User: How does this starting minibinder sit on its target, a minor tail protein?

Target sequence: MAEPTNPVEIESRIRDVVSYIAKGSAVVRNARDEYLAAKRKYQLALATKRQECSGSRSDREDMALIANAELWEQMDTSEVTMKYAQDKKDDLEKELSGLQTSARLIMQEYNVSGR

Starting design: MESSRRLIAFLLEFLDWVLSTDRNFKSPSDRRRIERFVRYALAKSTESESVRRYALRFLRRLRRRE

In silico complex, binder last:
Amino acid sequence: MAEPTNPVEIESRIRDVVSYIAKGSAVVRNARDEYLAAKRKYQLALATKRQECSGSRSDREDMALIANAELWEQMDTSEVTMKYAQDKKDDLEKELSGLQTSARLIMQEYNVSGR
Amino acid sequence: MESSRRLIAFLLEFLDWVLSTDRNFKSPSDRRRIERFVRYALAKSTESESVRRYALRFLRRLRRRE
Repeated sequence: MAEPTNPVEIESRIRDVVSYIAKGSAVVRNARDEYLAAKRKYQLALATKRQECSGSRSDREDMALIANAELWEQMDTSEVTMKYAQDKKDDLEKELSGLQTSARLIMQEYNVSGR
Repeated sequence: MESSRRLIAFLLEFLDWVLSTDRNFKSPSDRRRIERFVRYALAKSTESESVRRYALRFLRRLRRRE
């Protein structure tokens, strides 16, 4: 389904894309919430570990980073996922705009031809 | 515990949306980002066999390149 060429096909594609965008709003919101939760958890764990360590400031920071590598991975993965979801939703919105433009042009052509 | 279940629910929601809207990922970078997320969630999905099966099917699709 590369490019619809008649009003019925364009209308059907518009309905599909609108539905995908609406669902995407919840997906993006939930991805952001997961990222923010992962970030808060990581920041707290890092601060807690720094308070438990002894040594120079640099040594304590290094030890805290090492101890919390898994939480860092969770946060980083959640951020990448959130950004991907937003990019995909933005692409769908661009597709919708293009479909709406095509619908106007095709309907104008139909009216001029007397169909 | 509740965090893991929320992550799994989000994974299912996310995978369903992605599969519904993009059967051929645009770039290798996008595939790697999604695969990384799915693999992480698989490691955490010990409580749901259906989530595990769905995610494994997704990974096979992500790695199948022509």

Model: It lays two helices and their connecting loop against a helical surface. From helix 1, F10, F14 and W17 reach the target around V27, A31, T81 and Y84. Loop residues D22 and K26 form salt bridges with target K88 and D91. Helix 2 runs along target Y84, V80 and T77 toward the acidic E73 and E70. All structures and effects discussed here come from computation, not experiment. Each step is compared with the reference, meaning the best design so far, and mutations always refer to the binder.

User: What does F14S/D22Y do?

Model: It is predicted to be strongly deleterious. F14 rested against target T81 and Y84, while D22 paired with target K88. Serine removes a large nonpolar surface and tyrosine removes the charge. Either could matter, and the variant has no reliable pose to examine.

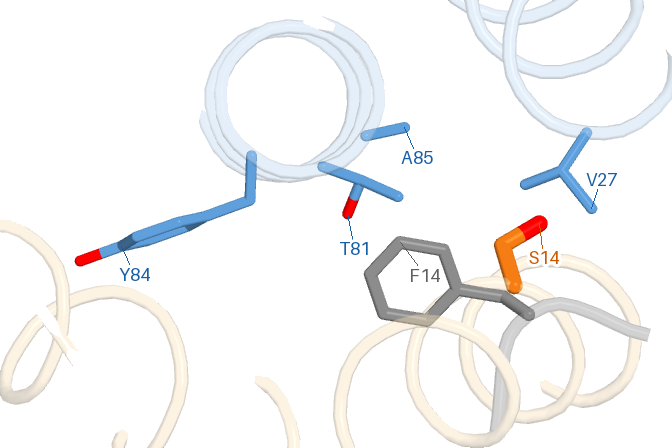
F14S beside target V27, T81, Y84 and A85, with the old side chain in gray, the new one in orange and target residues in blue. Here and below, any dashes link polar atoms that lie close in one sampled model; the description keeps to bonds found in a majority of the models.

User: And V18P?

Model: Predicted binding is weaker, with the pose uncertain. V18 only grazed target Y84 and K88, so there is little contact to lose. More likely, proline, which cannot donate a backbone hydrogen bond, distorts helix 1 next to W17.

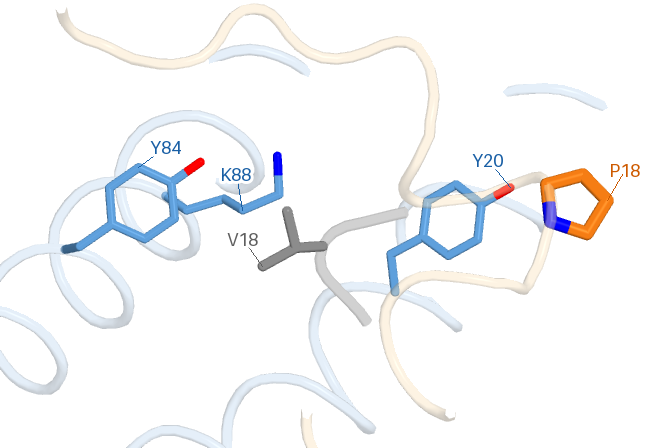
V18P overlaid on the reference pose, near target Y20, Y84 and K88.

User: What about F14H/R33V?

Model: Predicted binding is far weaker, and no dependable placement emerges. Histidine is smaller and more polar than the phenylalanine lying on target T81 and Y84, and valine lacks the reach that took R33 to target V80. Both replacements of F14 fare badly, although each comes with another mutation.

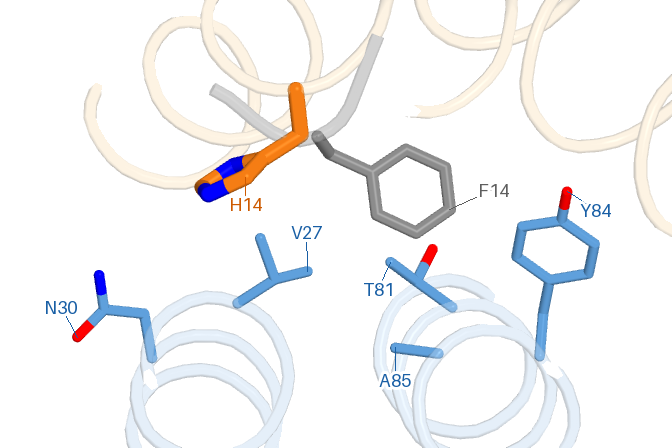
F14H among target V27, N30, T81, Y84 and A85.

User: How does F10A fare?

Model: This mutation is predicted to be deleterious. The ring of F10 covered target N30, A31, E34 and T81, which a methyl group cannot span. The new pose is uncertain, but as a lone change it suggests that bulk here helps seat helix 1.

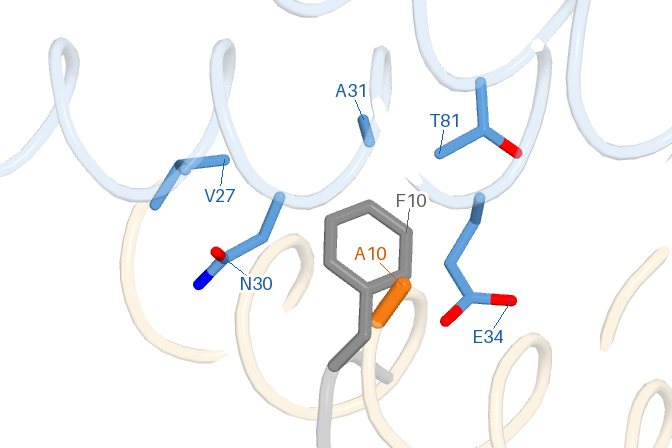
F10A with target V27, N30, A31, E34 and T81.

User: What happens with E13A/D16E?

Model: The pair is predicted to be neutral, so the reference stands. E13 touched target V27 and hydrogen-bonded to N30, whereas alanine just brushes V27. E16 does not keep the salt bridge from D16 to target K23. Elsewhere, binder D22 loses its bridge to target K88 and nears the like-charged E95, and binder Y40 loses its hydrogen bond to target Q74. These polar links appear dispensable.

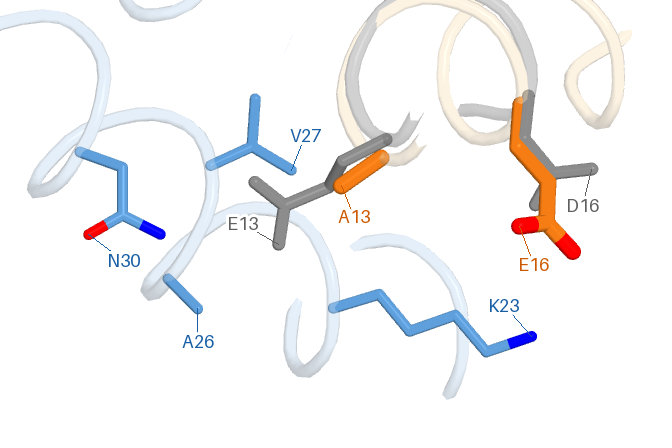
E13A/D16E facing target K23, A26, V27 and N30.

User: And D16S/I34F?

Model: Predicted binding is weaker, without a trustworthy pose. Serine gives up the charge that paired with target K23, and phenylalanine adds bulk where I34 met target Y84. Since the previous step tolerates losing that bridge, crowding at position 34 is the likelier cause, though it is not isolated.

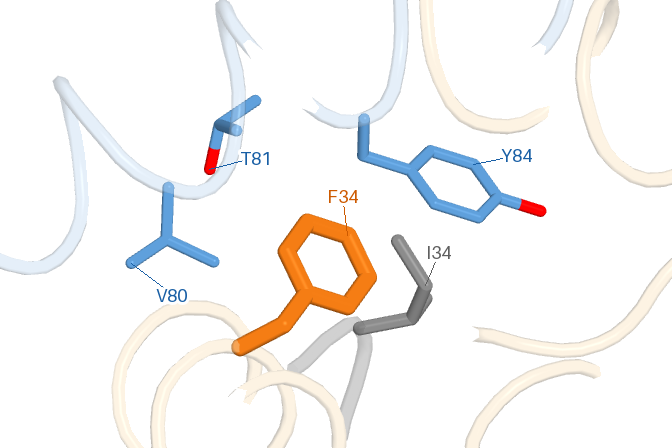
I34F next to target V80, T81 and Y84.

User: What does F37S do?

Model: Predicted binding is essentially unchanged, and the mutation is not kept. F37 lay across target T77 and T81, while serine reaches only T77. Binder D30 gains contact with target V80, and binder Y40 loses its bond to target Q74. Unlike the ring at position 10, this one seems expendable.

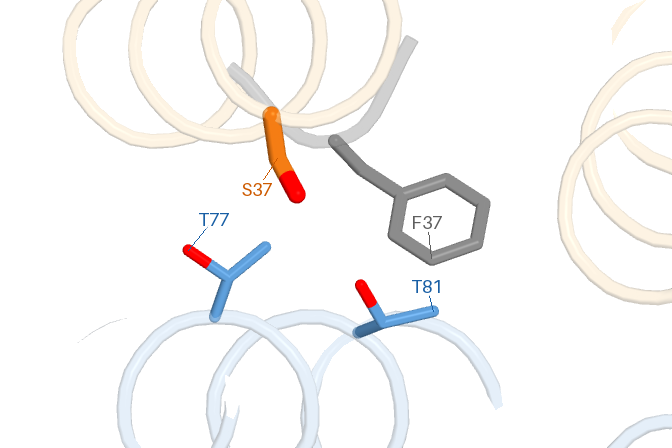
F37S opposite target T77 and T81.

User: And K44F?

Model: It too is predicted to be neutral, leaving the starting design as the reference. The salt bridge from K44 to target E70 disappears, and phenylalanine only skims target Q74. A charge pair at the rim may contribute little because water competes for both partners.

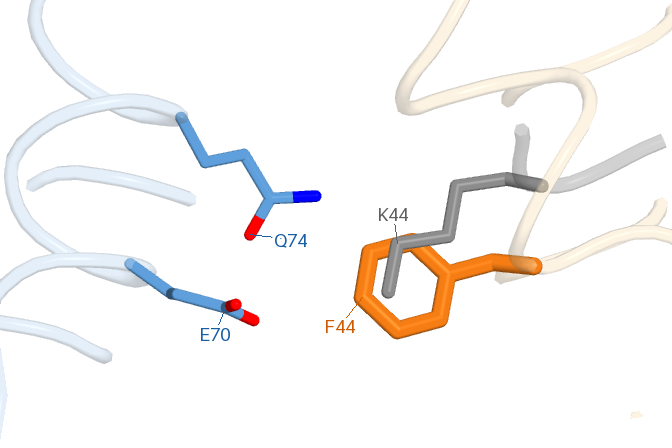
K44F near target E70 and Q74.

User: What about Y40M?

Model: Y40M is predicted to be beneficial and becomes the reference. Tyrosine touched and hydrogen-bonded to target Q74, whereas methionine lies against both E73 and Q74. Its flexible chain may fit their aliphatic portions better than a rigid ring. Binder L7 also gains contact with target E34, and the improvement comes despite binder K44 losing target E70 and approaching the like-charged target K41.

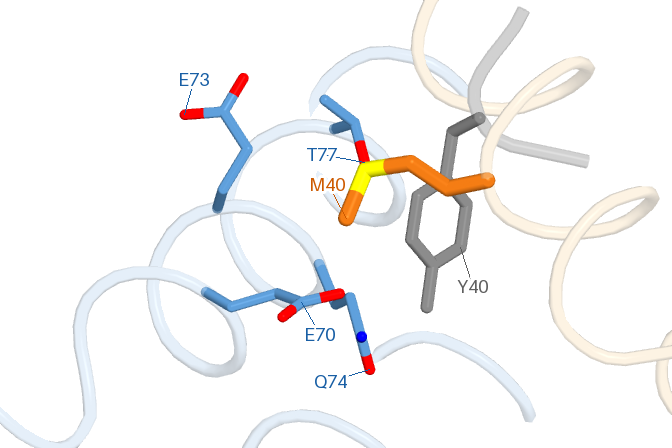
Y40M alongside target E70, E73, Q74 and T77.

User: From there, what does E13G/W17K do?

Model: Predicted binding is much weaker, and the pose is unresolved. W17 sat among target K23, G24, V27, A85, K88 and K89 and hydrogen-bonded to the backbone of Y20. Lysine cannot fill that space as the indole does, and it brings positive charge among target lysines. Glycine also removes the E13 contacts with target V27 and N30 and may loosen the helix, so the cause could be shared.

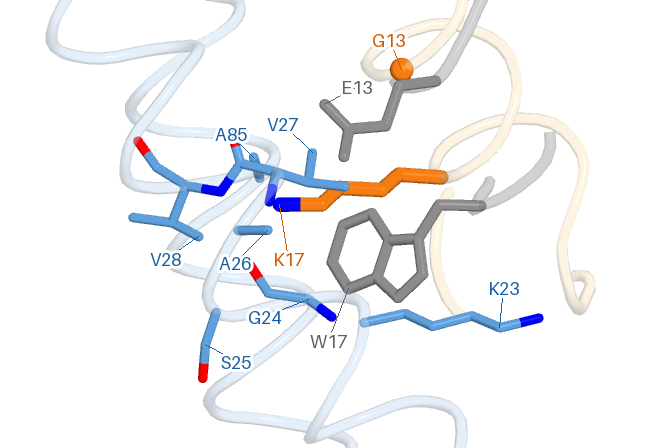
E13G/W17K overlaid on the reference pose, with target K23, G24, V27 and A85.

User: And K26Y/M40S?

Model: This combination is predicted to be strongly deleterious. Tyrosine cannot reproduce the salt bridge from K26 to target D91, and serine is too short to cover target E73 and Q74 as M40 did. With no credible pose, these are likely losses whose effects cannot be separated.

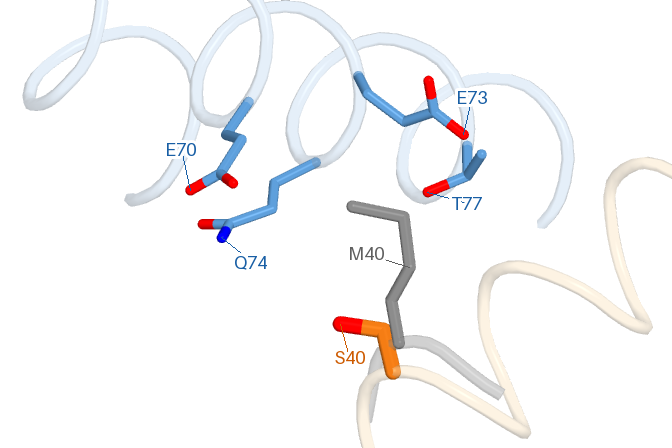
M40S beside target E70, E73, Q74 and T77.

User: How does E13D/T21A compare?

Model: Predicted binding is weaker. The shorter D13 loses the hydrogen bond to target N30 and scarcely reaches V27. A21 still touches target Y20 but loses threonine's contact and hydrogen bond with K88. Alanine at position 13 suffered similar losses in a neutral step, which points tentatively to T21, although aspartate's poor helix propensity could contribute.

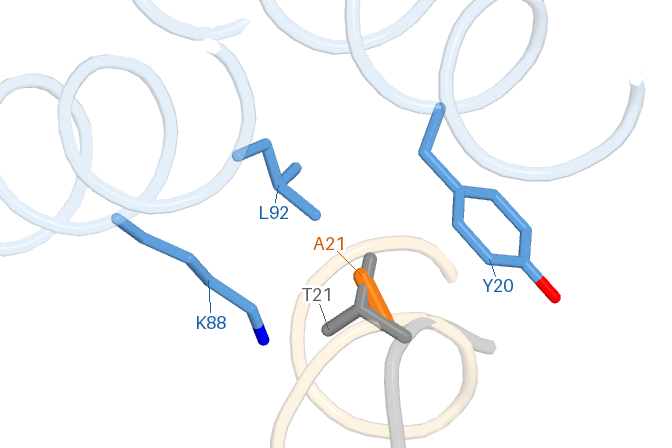
T21A with target Y20, K88 and L92.

User: What about K26A/F37M?

Model: The effect is predicted to be severely deleterious, with no settled pose. Alanine removes the charge that paired with target D91, and methionine replaces the ring over target T77, S78 and T81. The earlier tolerance of F37S casts suspicion on K26A, but that involved a different side chain and reference.

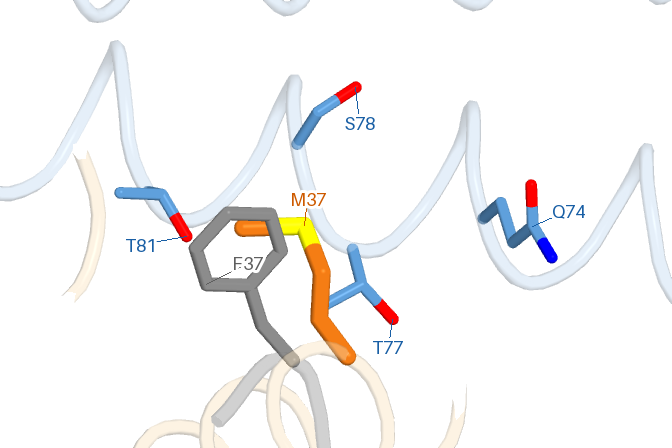
F37M facing target Q74, T77, S78 and T81.

User: And D30E/I34V?

Model: Predicted binding is stronger, and both mutations join the reference. D30 touched target V80, while the longer E30 lies against Y84, despite approaching the like-charged D87. V34 keeps isoleucine's contact with Y84 using a smaller side chain. Together they may fit around that ring better, but neither can be credited alone.

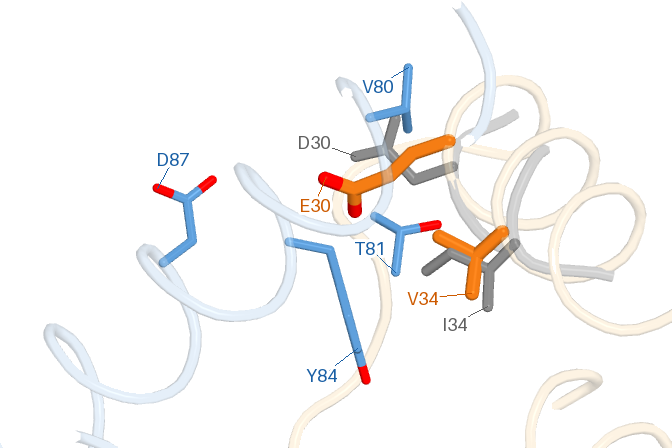
D30E/I34V around target V80, T81, Y84 and D87.

User: What does S20D/F37I do?

Model: Predicted binding is far weaker. D20 keeps the backbone hydrogen bond to target Y20 and adds a salt bridge to K23, and binder R33 and R36 gain bridges to target D87 and D76. However, I37 retains only target T81, losing T77 and S78, while binder L7 and V18 leave target E34 and Y84. Extra charge pairs do not rescue the design, and since F37S was tolerated, lost ring contacts are an incomplete explanation.

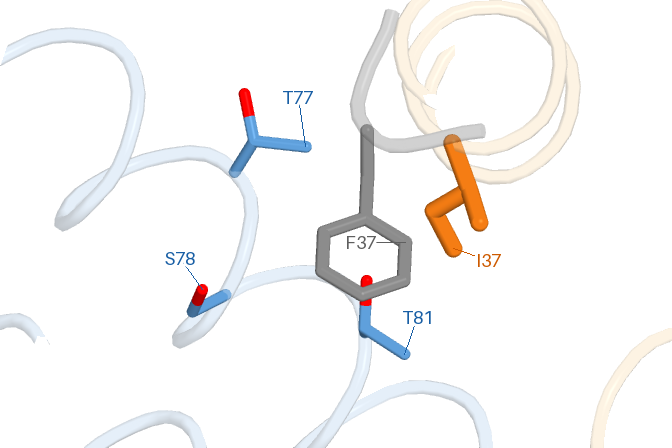
F37I opposite target T77, S78 and T81.

User: And T21V/D22T?

Model: These mutations are predicted to be strongly deleterious. Valine resembles threonine without its hydroxyl, and it touches target Y20 and L92 but loses the hydrogen bond to K88. Position 22 makes only glancing contact before and after. Binder R23, F25 and L7 also lose contact with target K88, Y84 and E34, respectively. The T21 hydroxyl may hold the loop in place, consistent with the step containing T21A.

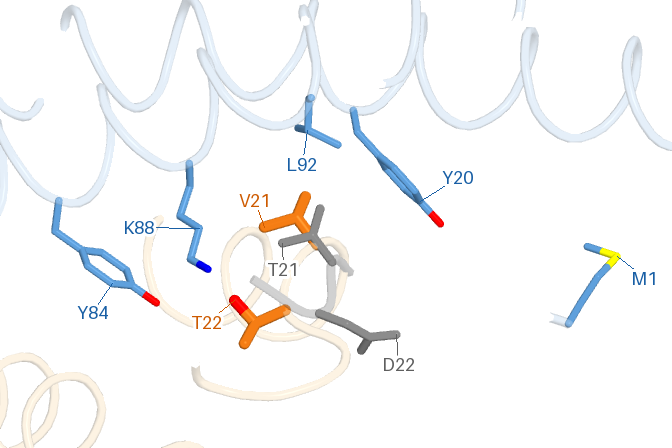
T21V/D22T near target Y20, Y84, K88 and L92.

User: What happens with L11F/V34L?

Model: Predicted binding is much weaker. Neither residue at position 11 steadily touches the target, and L34 still meets target Y84. Yet the same contacts from binder L7, R23 and F25 vanish as in the previous step. Larger side chains may shift the binder's own helices and loop, though the contacts do not show which mutation is responsible.

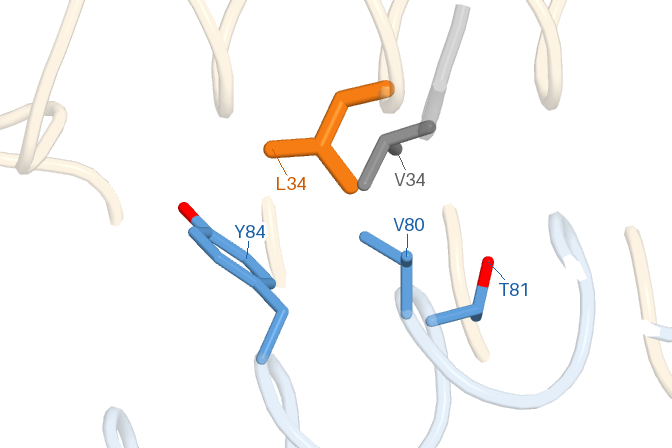
V34L beside target V80, T81 and Y84.

User: And E13T/R36Y?

Model: The pair is predicted to be highly deleterious. Y36 keeps arginine's contacts with target E73 and T77 but cannot form its salt bridge to E73. T13 loses the bond to target N30 and hardly reaches V27, and binder L7 leaves target E34. Losing positive charge beside an acidic patch is a plausible cause, as is placing a beta-branched threonine in helix 1.

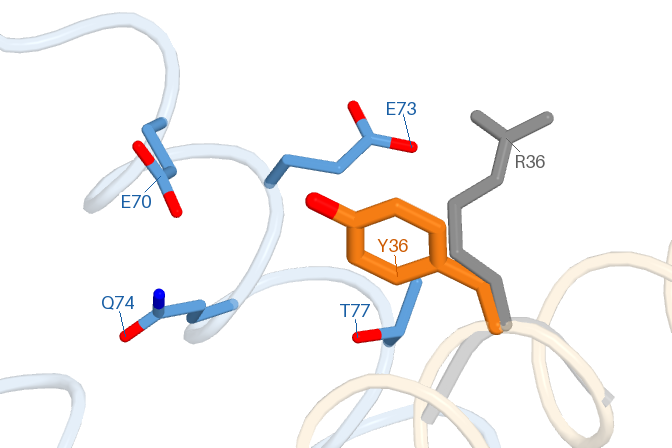
R36Y with target E70, E73, Q74 and T77.

User: What about E13L/R23S?

Model: This step is predicted to be beneficial and gives a new reference. Leucine gives up the hydrogen bond to target N30 but offers V27 a nonpolar partner. R23 touched target K88, made a backbone hydrogen bond with it and paired with D91, whereas S23 hydrogen-bonds to target Y84. Binder L7 and V18 lose contact with target E34 and Y84, and binder K44 moves away from target K41. Either mutation could drive the gain.

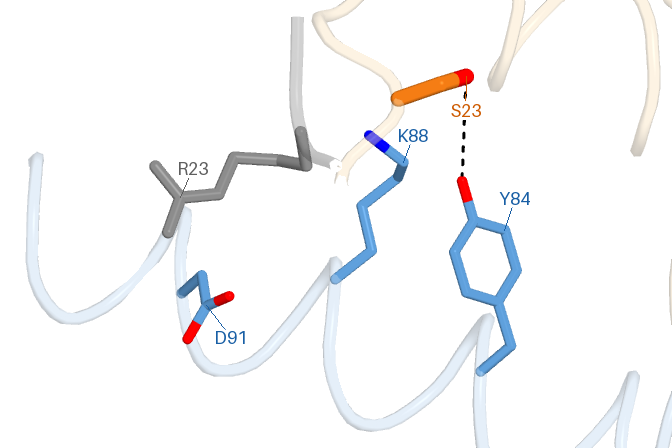
R23S near target Y84, K88 and D91.

User: Which design is best overall?

Model: The one carrying E13L/R23S/D30E/I34V/Y40M. Its predicted binding is far stronger than that of the start, and its interface is modelled with confidence.

Final design: MESSRRLIAFLLLFLDWVLSTDSNFKSPSERRRVERFVRMALAKSTESESVRRYALRFLRRLRRRE

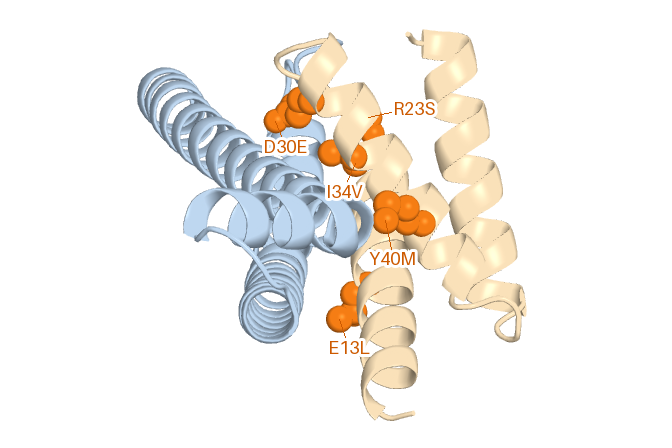
The whole final complex, with the target in pale blue, the binder in pale orange and side chains that differ from the start as orange spheres.

User: So what does this target want from a binder?

Model: The predictions favor large nonpolar side chains on helix 1, with F10 over target A31, F14 against target V27, T81 and Y84, and W17 between target G24 and A85. Leucine at position 13 suits target V27. Of these, only F10 is tested alone.

In the loop, they favor a hydroxyl at binder position 21 to bond with target K88, and retaining binder K26, although it finally touches target D87 instead of pairing with D91. Target Y84 is a hub, surrounded by binder S23, F25, E30 and a compact V34. Further along helix 2, they favor a positive R36 and a flexible M40 by target E73 and Q74, with methionine the only gain traced to a single mutation.

They disfavor proline at binder position 18 and shrinking F10 and, on evidence from paired mutations, polar replacements for F14 or W17 and leucine or phenylalanine at position 34. Salt bridges from binder D16 and K44 appear optional, and adding charge pairs does not by itself strengthen predicted binding.